Antibody variants against a Chloroflexota galactosyldiacylglycerol synthase

The target is galactosyldiacylglycerol synthase from Chloroflexota, possibly a single domain of it.

Target sequence: MEYKIYNNESGELLGAINDTEMASLTSLLEEESAEDRDYYITADTVDYLEANGADAALVALLRKAVGGADGVEIRWSRAG

Starting antibody Fv: VH: EVTLKESGPALVKPTQTLTLTCTFSGFPDPRNMGHLGWIRQPPGKALEWLANIGHHGITIYNPSLKNRLTISKDTSKNQVVLTMTNMDPVDTATYYCARFRPWSGNVWGQGTMVTVSS VL: DIQMTQSPSSLSASVGDRVTITCLASEDIDDMLAWYQQKPGKAPKLLIYAADKLDSGVPSRFSGSGSGTDYTLTISSLQPEDFATYYCQQLMDLRFTFGGGTKVEIK

In silico complex, binder last:
């Protein structure tokens, strides 16, 4: 199963991740509410994920997405 | 509480440039604000999307109007500004400022009526 | 450019009727669709976001369904306060285009 990750500001497709990577993302960010699907990702967010065992491909995708900005809001969809 | 307030002239003459300002406040995290944009509605007609701008300044325009529209943001004043050139009586409408996010709630201003006539 | 085709453009119904309004997108919008209710002189009020999620405070008689290109707003039992114009909006490509609207009138 594949999830497409988008930059929620530009609409740009950032890449795709598998079920394991998606589970890491949602588990490590400790979502409190099922209705909050917009993740705001900063460099500190990416460092936290990396330190807690997130896959290198997921870390690379998110670090590139943040780039030099203060952060980026991302969203995902089931690849269709 | 997120609020949006439109301001600008109520009356514009044909050929003039319309400038509308949207003042926003109450975002818990301004980095996670989504897109702010402009929608218009001529009397008795459907809603028409015009333009929007993201947190980092990315702009998107309705292709049918892009030659007439400019959207910009002044973060120091919490304002988004729309200009629309060469106004015509058919552009008479209520103009709304709104915040849109694909997966969560949306917020609208109260709207401002703009009449274009001589 | 994603176009939204909304139908019907108007309908007449009685209190208690089940009302169905349809939006067709010109391409897949992945459930990035909102439904609005608008009464004369007022800004549109959000009813449904993400195709099927009720906004806070919206009565449960409103529901959204569909996927891909085909989406439906249903009012299970029409109430006097539901006579209004309804709009769909796609949010897939961040151009936020609207359907043409459906005016729901008392029969």
């Amino acid at each position: 199963m594949e999830y497409k990750i988008y930059n929620n500001e530009s609409g740009e497709l950032l890449g795709a991740i598998n079920d394991t990577e998606m589970a890491s993302l949602t588990s490590l960010l400790e979502e409190e509410s099922a209705e909050d699907r917009d993740y705001y990702i900063t460099a500190d967010t990416v460092d936290y994920l990396e330190a807690n065992g997130a896959d290198a491909a997921l870390v690379a995708l998110l670090r590139k997405a943040v780039g030099g900005a203060d952060g980026v809001e991302i969203r995902w969809s089931r690849a269709g | 509480e997120v609020t949006l307030k439109e301001s600008g002239p109520a009356l514009v003459k044909p050929t003039q440039t319309l400038t509308l300002t949207c003042t926003f406040s109450g975002f818990p995290d301004p980095r996670n604000m989504g897109h702010l944009g402009w929608i218009r509605q001529p009397p008795g007609k459907a809603l028409e999307w015009l333009a929007n701008i993201g947190h980092h300044g990315i702009t998107i325009y309705n292709p049918s109007l892009k030659n007439r529209l400019t959207i910009s943001k002044d973060t120091s004043k919490n304002q988004v500004v729309l200009t629309m050139t060469n106004m015509d009586p058919v552009d008479t409408a209520t103009y709304y400022c709104a915040r849109f996010r694909p997966w969560s709630g949306n917020v609208w201003g109260q709207g401002t009526m703009v009449t274009v006539s001589s | 450019d994603i176009q939204m085709t909304q139908s019907p453009s108007s309908l007449s119904a009685s209190v208690g009727d089940r009302v169905t309004i349809t939006c067709l997108a010109s391409e897949d919008i992945d459930d990035m669709l909102a439904w609005y209710q608008q009464k004369p002189g007022k800004a549109p009020k959000l009813l449904i976001y993400a195709a099927d999620k009720l906004d806070s405070g919206v009565p449960s008689r409103f529901s959204g369904s569909g996927s891909g290109t085909d989406y439906t707003l249903t009012i299970s039992s029409l109430q006097p306060e539901d006579f209004a114009t309804y709009y769909c909006q796609q949010l897939m490509d961040l151009r936020f285009t609207f359907g043409g609207g459906t005016k729901v009138e008392i029969k």

The site spans strands and loops around Y6–G11, S33–T42 and D70–G80. Antibody residues carry H: or L: for the heavy or light chain and are numbered sequentially along each; target residues have no prefix. Every structure here is computed, and every binding outcome is inferred from those models rather than measured. Each design is built on and compared with the incumbent, the best so far.

1. What does H:G54->H + H:R101->Y, in CDR-H2 and CDR-H3, do to the starting design? Prediction: a loss. Neither antibody is placed reliably on the target, so contacts cannot explain it.

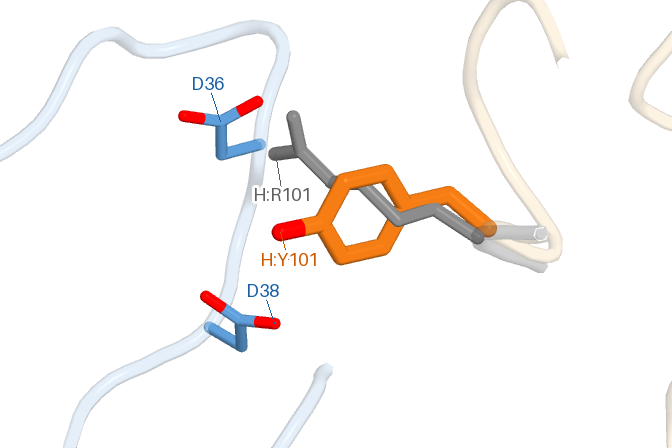
H:R101->Y near D36 and D38, with the old binder overlaid on the new pose, the old side chain gray, the new orange and target residues blue. Dashes in these pictures mark polar contacts in a single prediction; the text follows the consensus of the predictions, so the two can differ.

2. How does L:D30->W, in CDR-L1, fare? Prediction: the effect is negative. A small acid becomes a bulky aromatic, but its position on the target is uncertain.

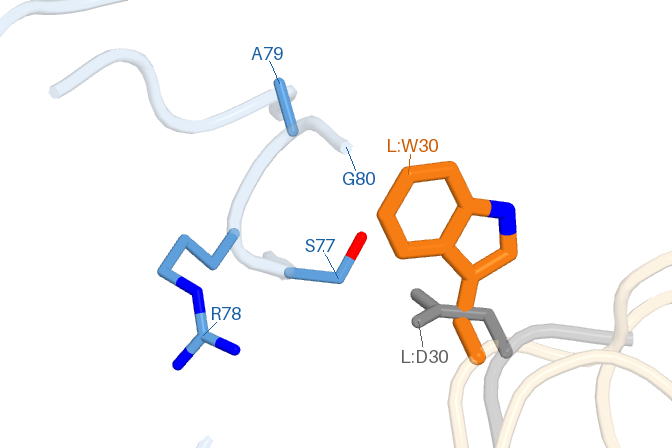
L:D30->W beside S77, R78, A79 and G80.

3. What follows from H:H56->I, in CDR-H2? Prediction: the modelled interface deteriorates. Isoleucine lacks histidine's hydrogen-bonding ring, though no dependable pose ties that to the result.

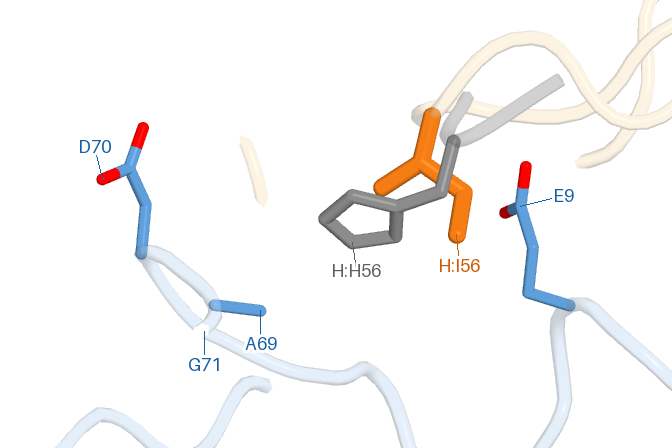
H:H56->I near E9, D70 and G71.

4. What about H:H55->K + L:M32->E, in CDR-H2 and CDR-L1? Prediction: the pair is expected to destabilize the complex. Both add charges, whose partners remain unresolved.

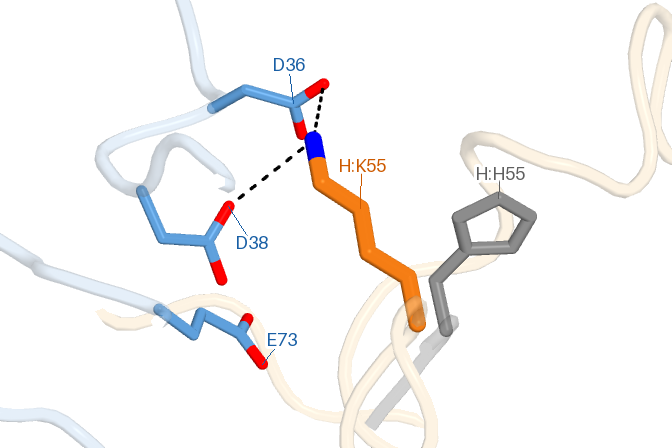
H:H55->K near D36, D38 and E73, with the old binder overlaid on the new pose.

5. How does H:G54->Y + H:R101->N compare? Prediction: a loss, again without a trustworthy pose to explain it. The start remains the incumbent.

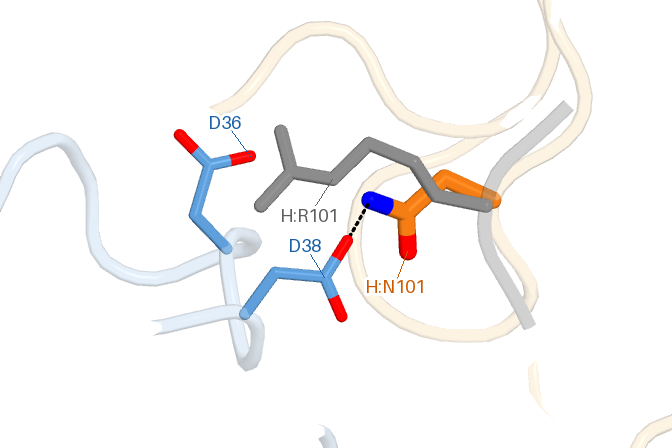
H:R101->N near D36 and D38, with the old binder overlaid on the new pose.

6. What does H:N32->R do in CDR-H1? Prediction: the modelled interface improves. A well-defined pose appears, with the arginine forming salt bridges to D38 and E73 and resting against Y40. Its reach and positive charge probably anchor the antibody on this acidic patch. This design becomes the incumbent.

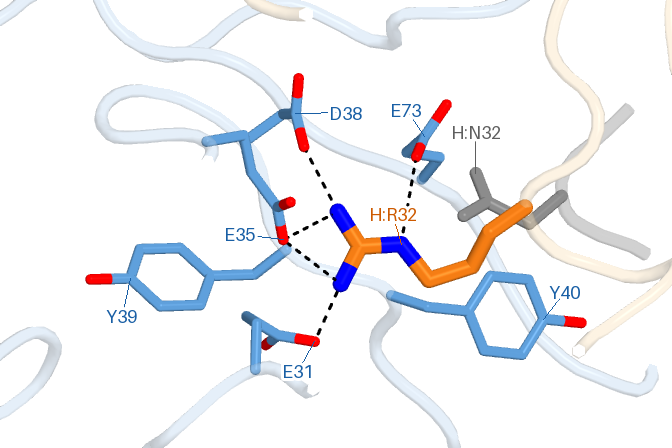
H:N32->R among D38, Y40 and E73.

7. How does H:W103->I, in CDR-H3, fare? Prediction: essentially no change. Both side chains lie against R37 and R75, suggesting that either hydrophobic group can serve. The incumbent keeps tryptophan.

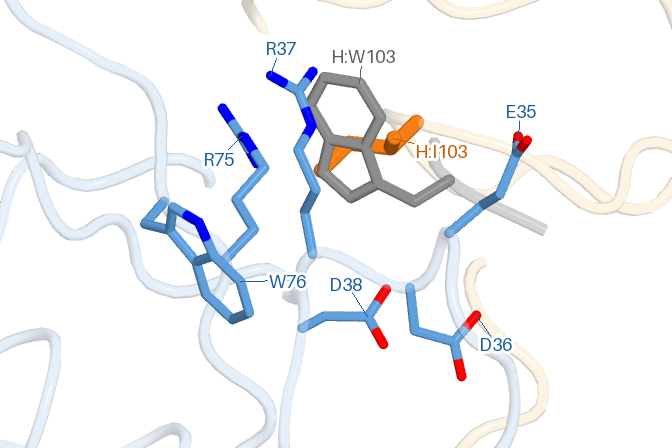
H:W103->I beside R37 and R75.

8. What happens with H:R101->Y alone? Prediction: the effect is negative. H:R101 also forms salt bridges with D38 and E73, and with neutral tyrosine the pose becomes uncertain. The patch seems to want both arginines.

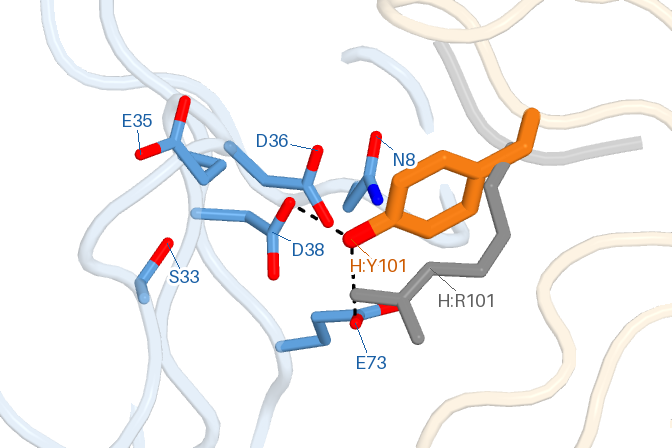
H:R101->Y near D38 and E73.

9. What about H:G57->N, in CDR-H2? Prediction: the effect is neutral. Either residue hydrogen-bonds to E9 through its own backbone, which may explain the tolerance, although L:L94 loses contact with G11. Glycine stays.

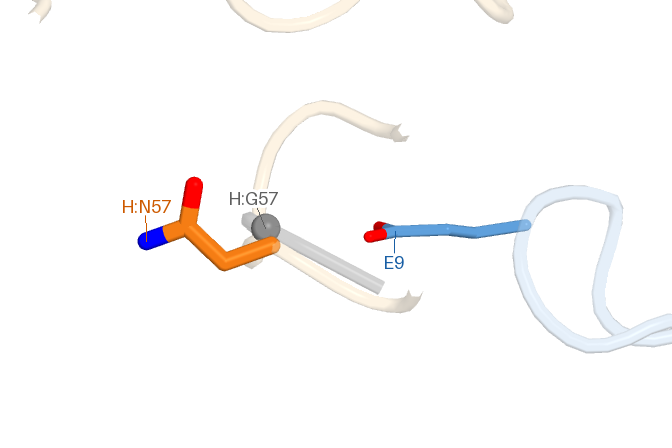
H:G57->N beside E9.

10. What comes of L:D28->Y + L:L94->N, in CDR-L1 and CDR-L3? Prediction: a gain. L:D28 has no steady partner, whereas tyrosine reaches G80. L:L94 leans on E9, S10 and G11; asparagine instead hydrogen-bonds to R75 and the backbone of N8 and E9, plausibly suiting this polar surface better. H:H56 stops resting against E9. Neither substitution can be credited alone, and both are carried forward.

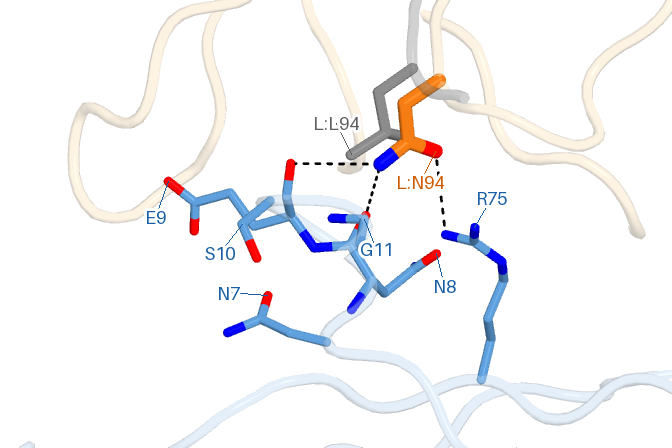
L:L94->N among N8, E9 and R75.

11. How does L:D30->Y compare? Prediction: the modelled interface deteriorates. Aspartate forms salt bridges with R37 and R78 and hydrogen-bonds to the R78 backbone. Tyrosine instead lies against K4, S77 and A79, while L:Y28 leaves G80. Added heavy-chain contacts with E9, E73 and R75 apparently cannot repay the lost charge pairing.

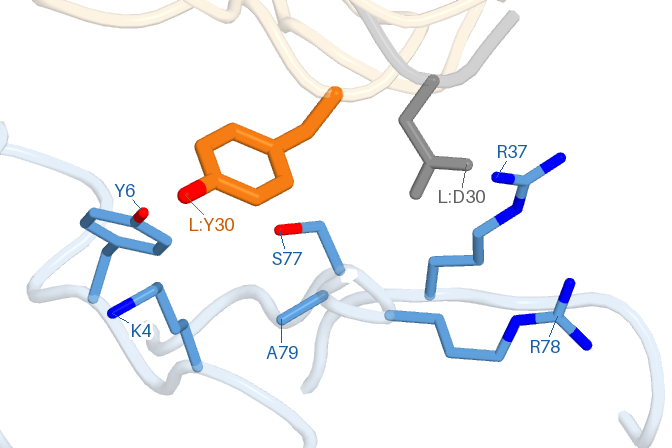
L:D30->Y near K4, R37, S77, R78 and A79.

12. What does H:R32->S + L:D31->I, in CDR-H1 and CDR-L1, do? Prediction: a large loss. The substitutions remove the arginine paired with D38 and E73 and the aspartate paired with R78, and the antibody no longer docks convincingly. Lost salt bridges are the likely cause, though each substitution's share is unknown.

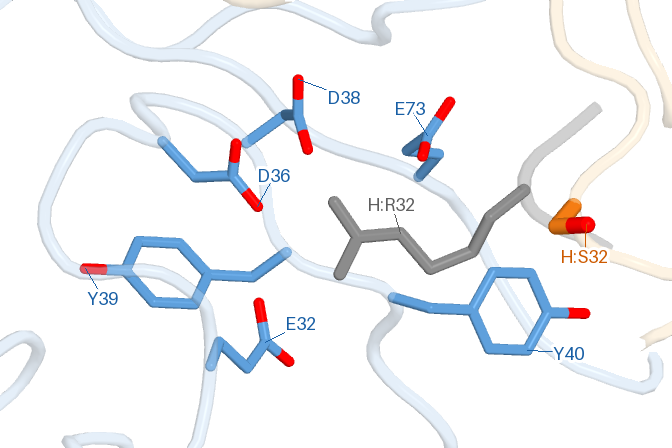
H:R32->S near D38, Y40 and E73, with the variant overlaid on the earlier pose.

13. What follows from L:M32->Y, in CDR-L1? Prediction: the modelled interface improves greatly. Methionine only grazes R37, R75, W76 and S77. Tyrosine settles against both arginines and hydrogen-bonds to the W76 backbone, while the L:D30 backbone gains a bond to R37. A flat ring with a polar tip seems to fit this spot. This design becomes the incumbent.

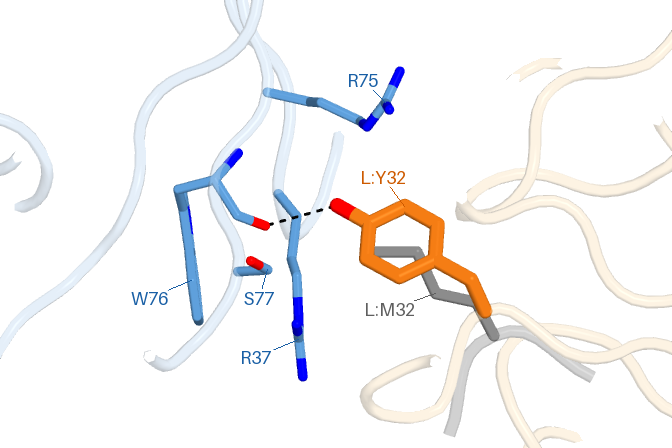
L:M32->Y among R37, R75, W76 and S77.

14. How does H:H35->Y + H:G54->E, in CDR-H1 and CDR-H2, fare? Prediction: the effect is strongly negative. Histidine hydrogen-bonds to the backbone of N8 and E9, whereas tyrosine bonds only to N8. Glutamate puts a negative charge against E9, which glycine merely brushes, and probably repels it. Backbone bonds from H:H56 and H:G57 to E9 vanish, as does the bond from H:R32 to the D38 backbone. Either substitution could be responsible.

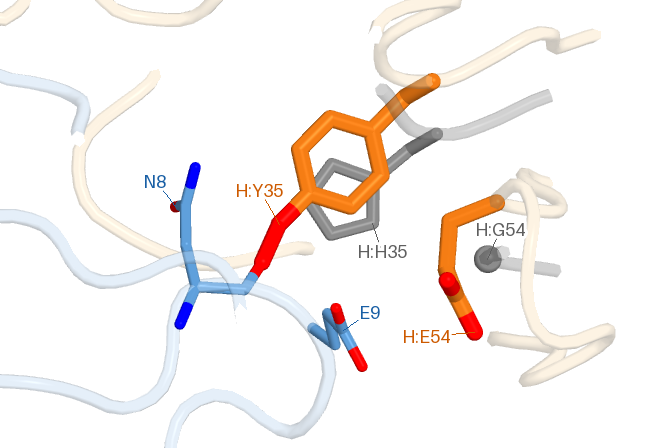
H:H35->Y + H:G54->E beside N8 and E9.

15. What happens with H:G54->N? Prediction: it is expected to destabilize the complex severely. Asparagine hydrogen-bonds to E73, but the pose shifts. Despite some new contacts elsewhere, H:R32 loses its hold on D38 and H:R31 leaves Y40. Glycine may be needed for its small size or flexible backbone, consistent with the paired designs carrying histidine, tyrosine or glutamate here.

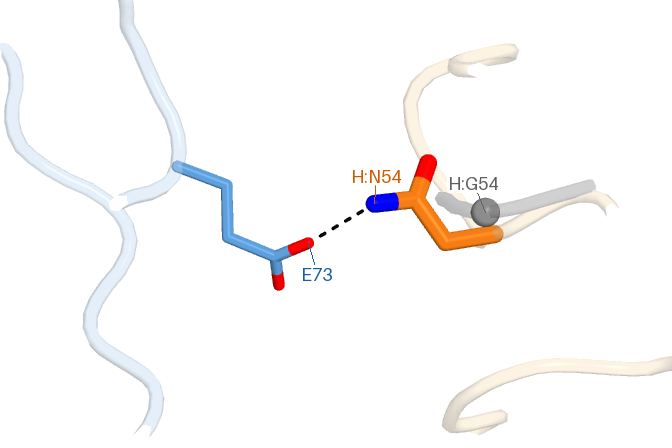
H:G54->N near E73, with the old binder overlaid on the new pose.

16. What comes of H:I58->N + L:D30->E, in CDR-H2 and CDR-L1? Prediction: a large loss. In the incumbent, H:I58 lies along E9 and S10, and L:D30 pairs with R37 and R78. The variant has no reliable placement. Lost hydrophobic contact or an overlong acid could be the cause, but the two cannot be separated.

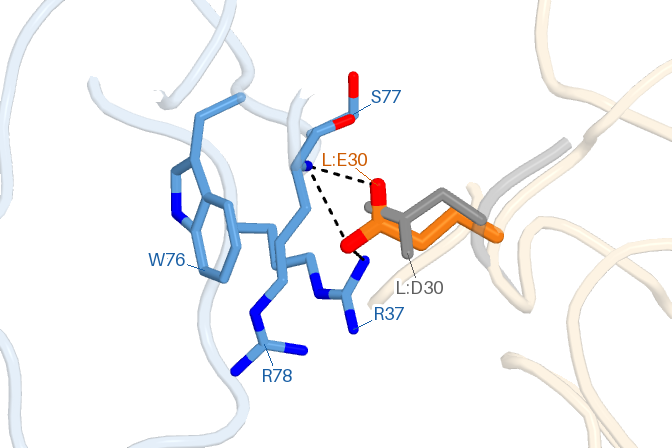
L:D30->E near R37, S77 and R78.

Design 13 is the best overall, a large predicted gain over the start. It carries H:N32->R + L:D28->Y + L:M32->Y + L:L94->N.

Final sequence: VH: EVTLKESGPALVKPTQTLTLTCTFSGFPDPRRMGHLGWIRQPPGKALEWLANIGHHGITIYNPSLKNRLTISKDTSKNQVVLTMTNMDPVDTATYYCARFRPWSGNVWGQGTMVTVSS VL: DIQMTQSPSSLSASVGDRVTITCLASEYIDDYLAWYQQKPGKAPKLLIYAADKLDSGVPSRFSGSGSGTDYTLTISSLQPEDFATYYCQQLMDNRFTFGGGTKVEIK

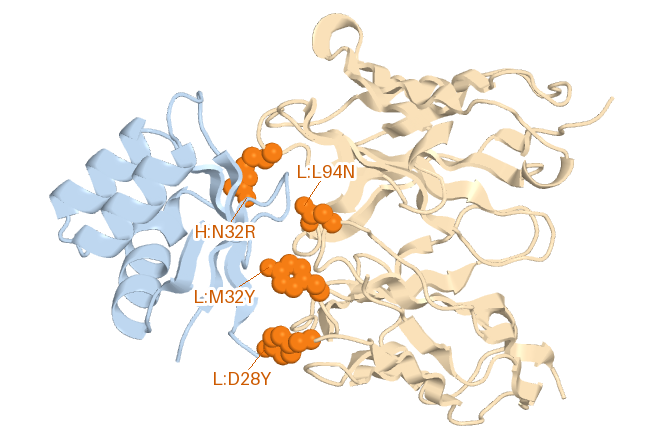
The final complex, with the target pale blue, the binder pale orange and side chains that differ from the start as orange spheres.

Against this target, the predictions favor matched charges: arginines at H:32 and H:101 facing D38 and E73, and aspartate at L:30 facing R37 and R78, with L:D31 also pairing with R78. They favor tyrosine at L:32, against R37 and R75, and, as a pair, tyrosine at L:28 with asparagine at L:94. The E9 loop is held largely by hydrogen bonds from H:H35, L:N94 and the CDR-H2 backbone. H:57 tolerates asparagine and H:103 isoleucine. The models argue against trading salt bridges for aromatic bulk and against giving H:G54 a side chain, even one that makes a new hydrogen bond.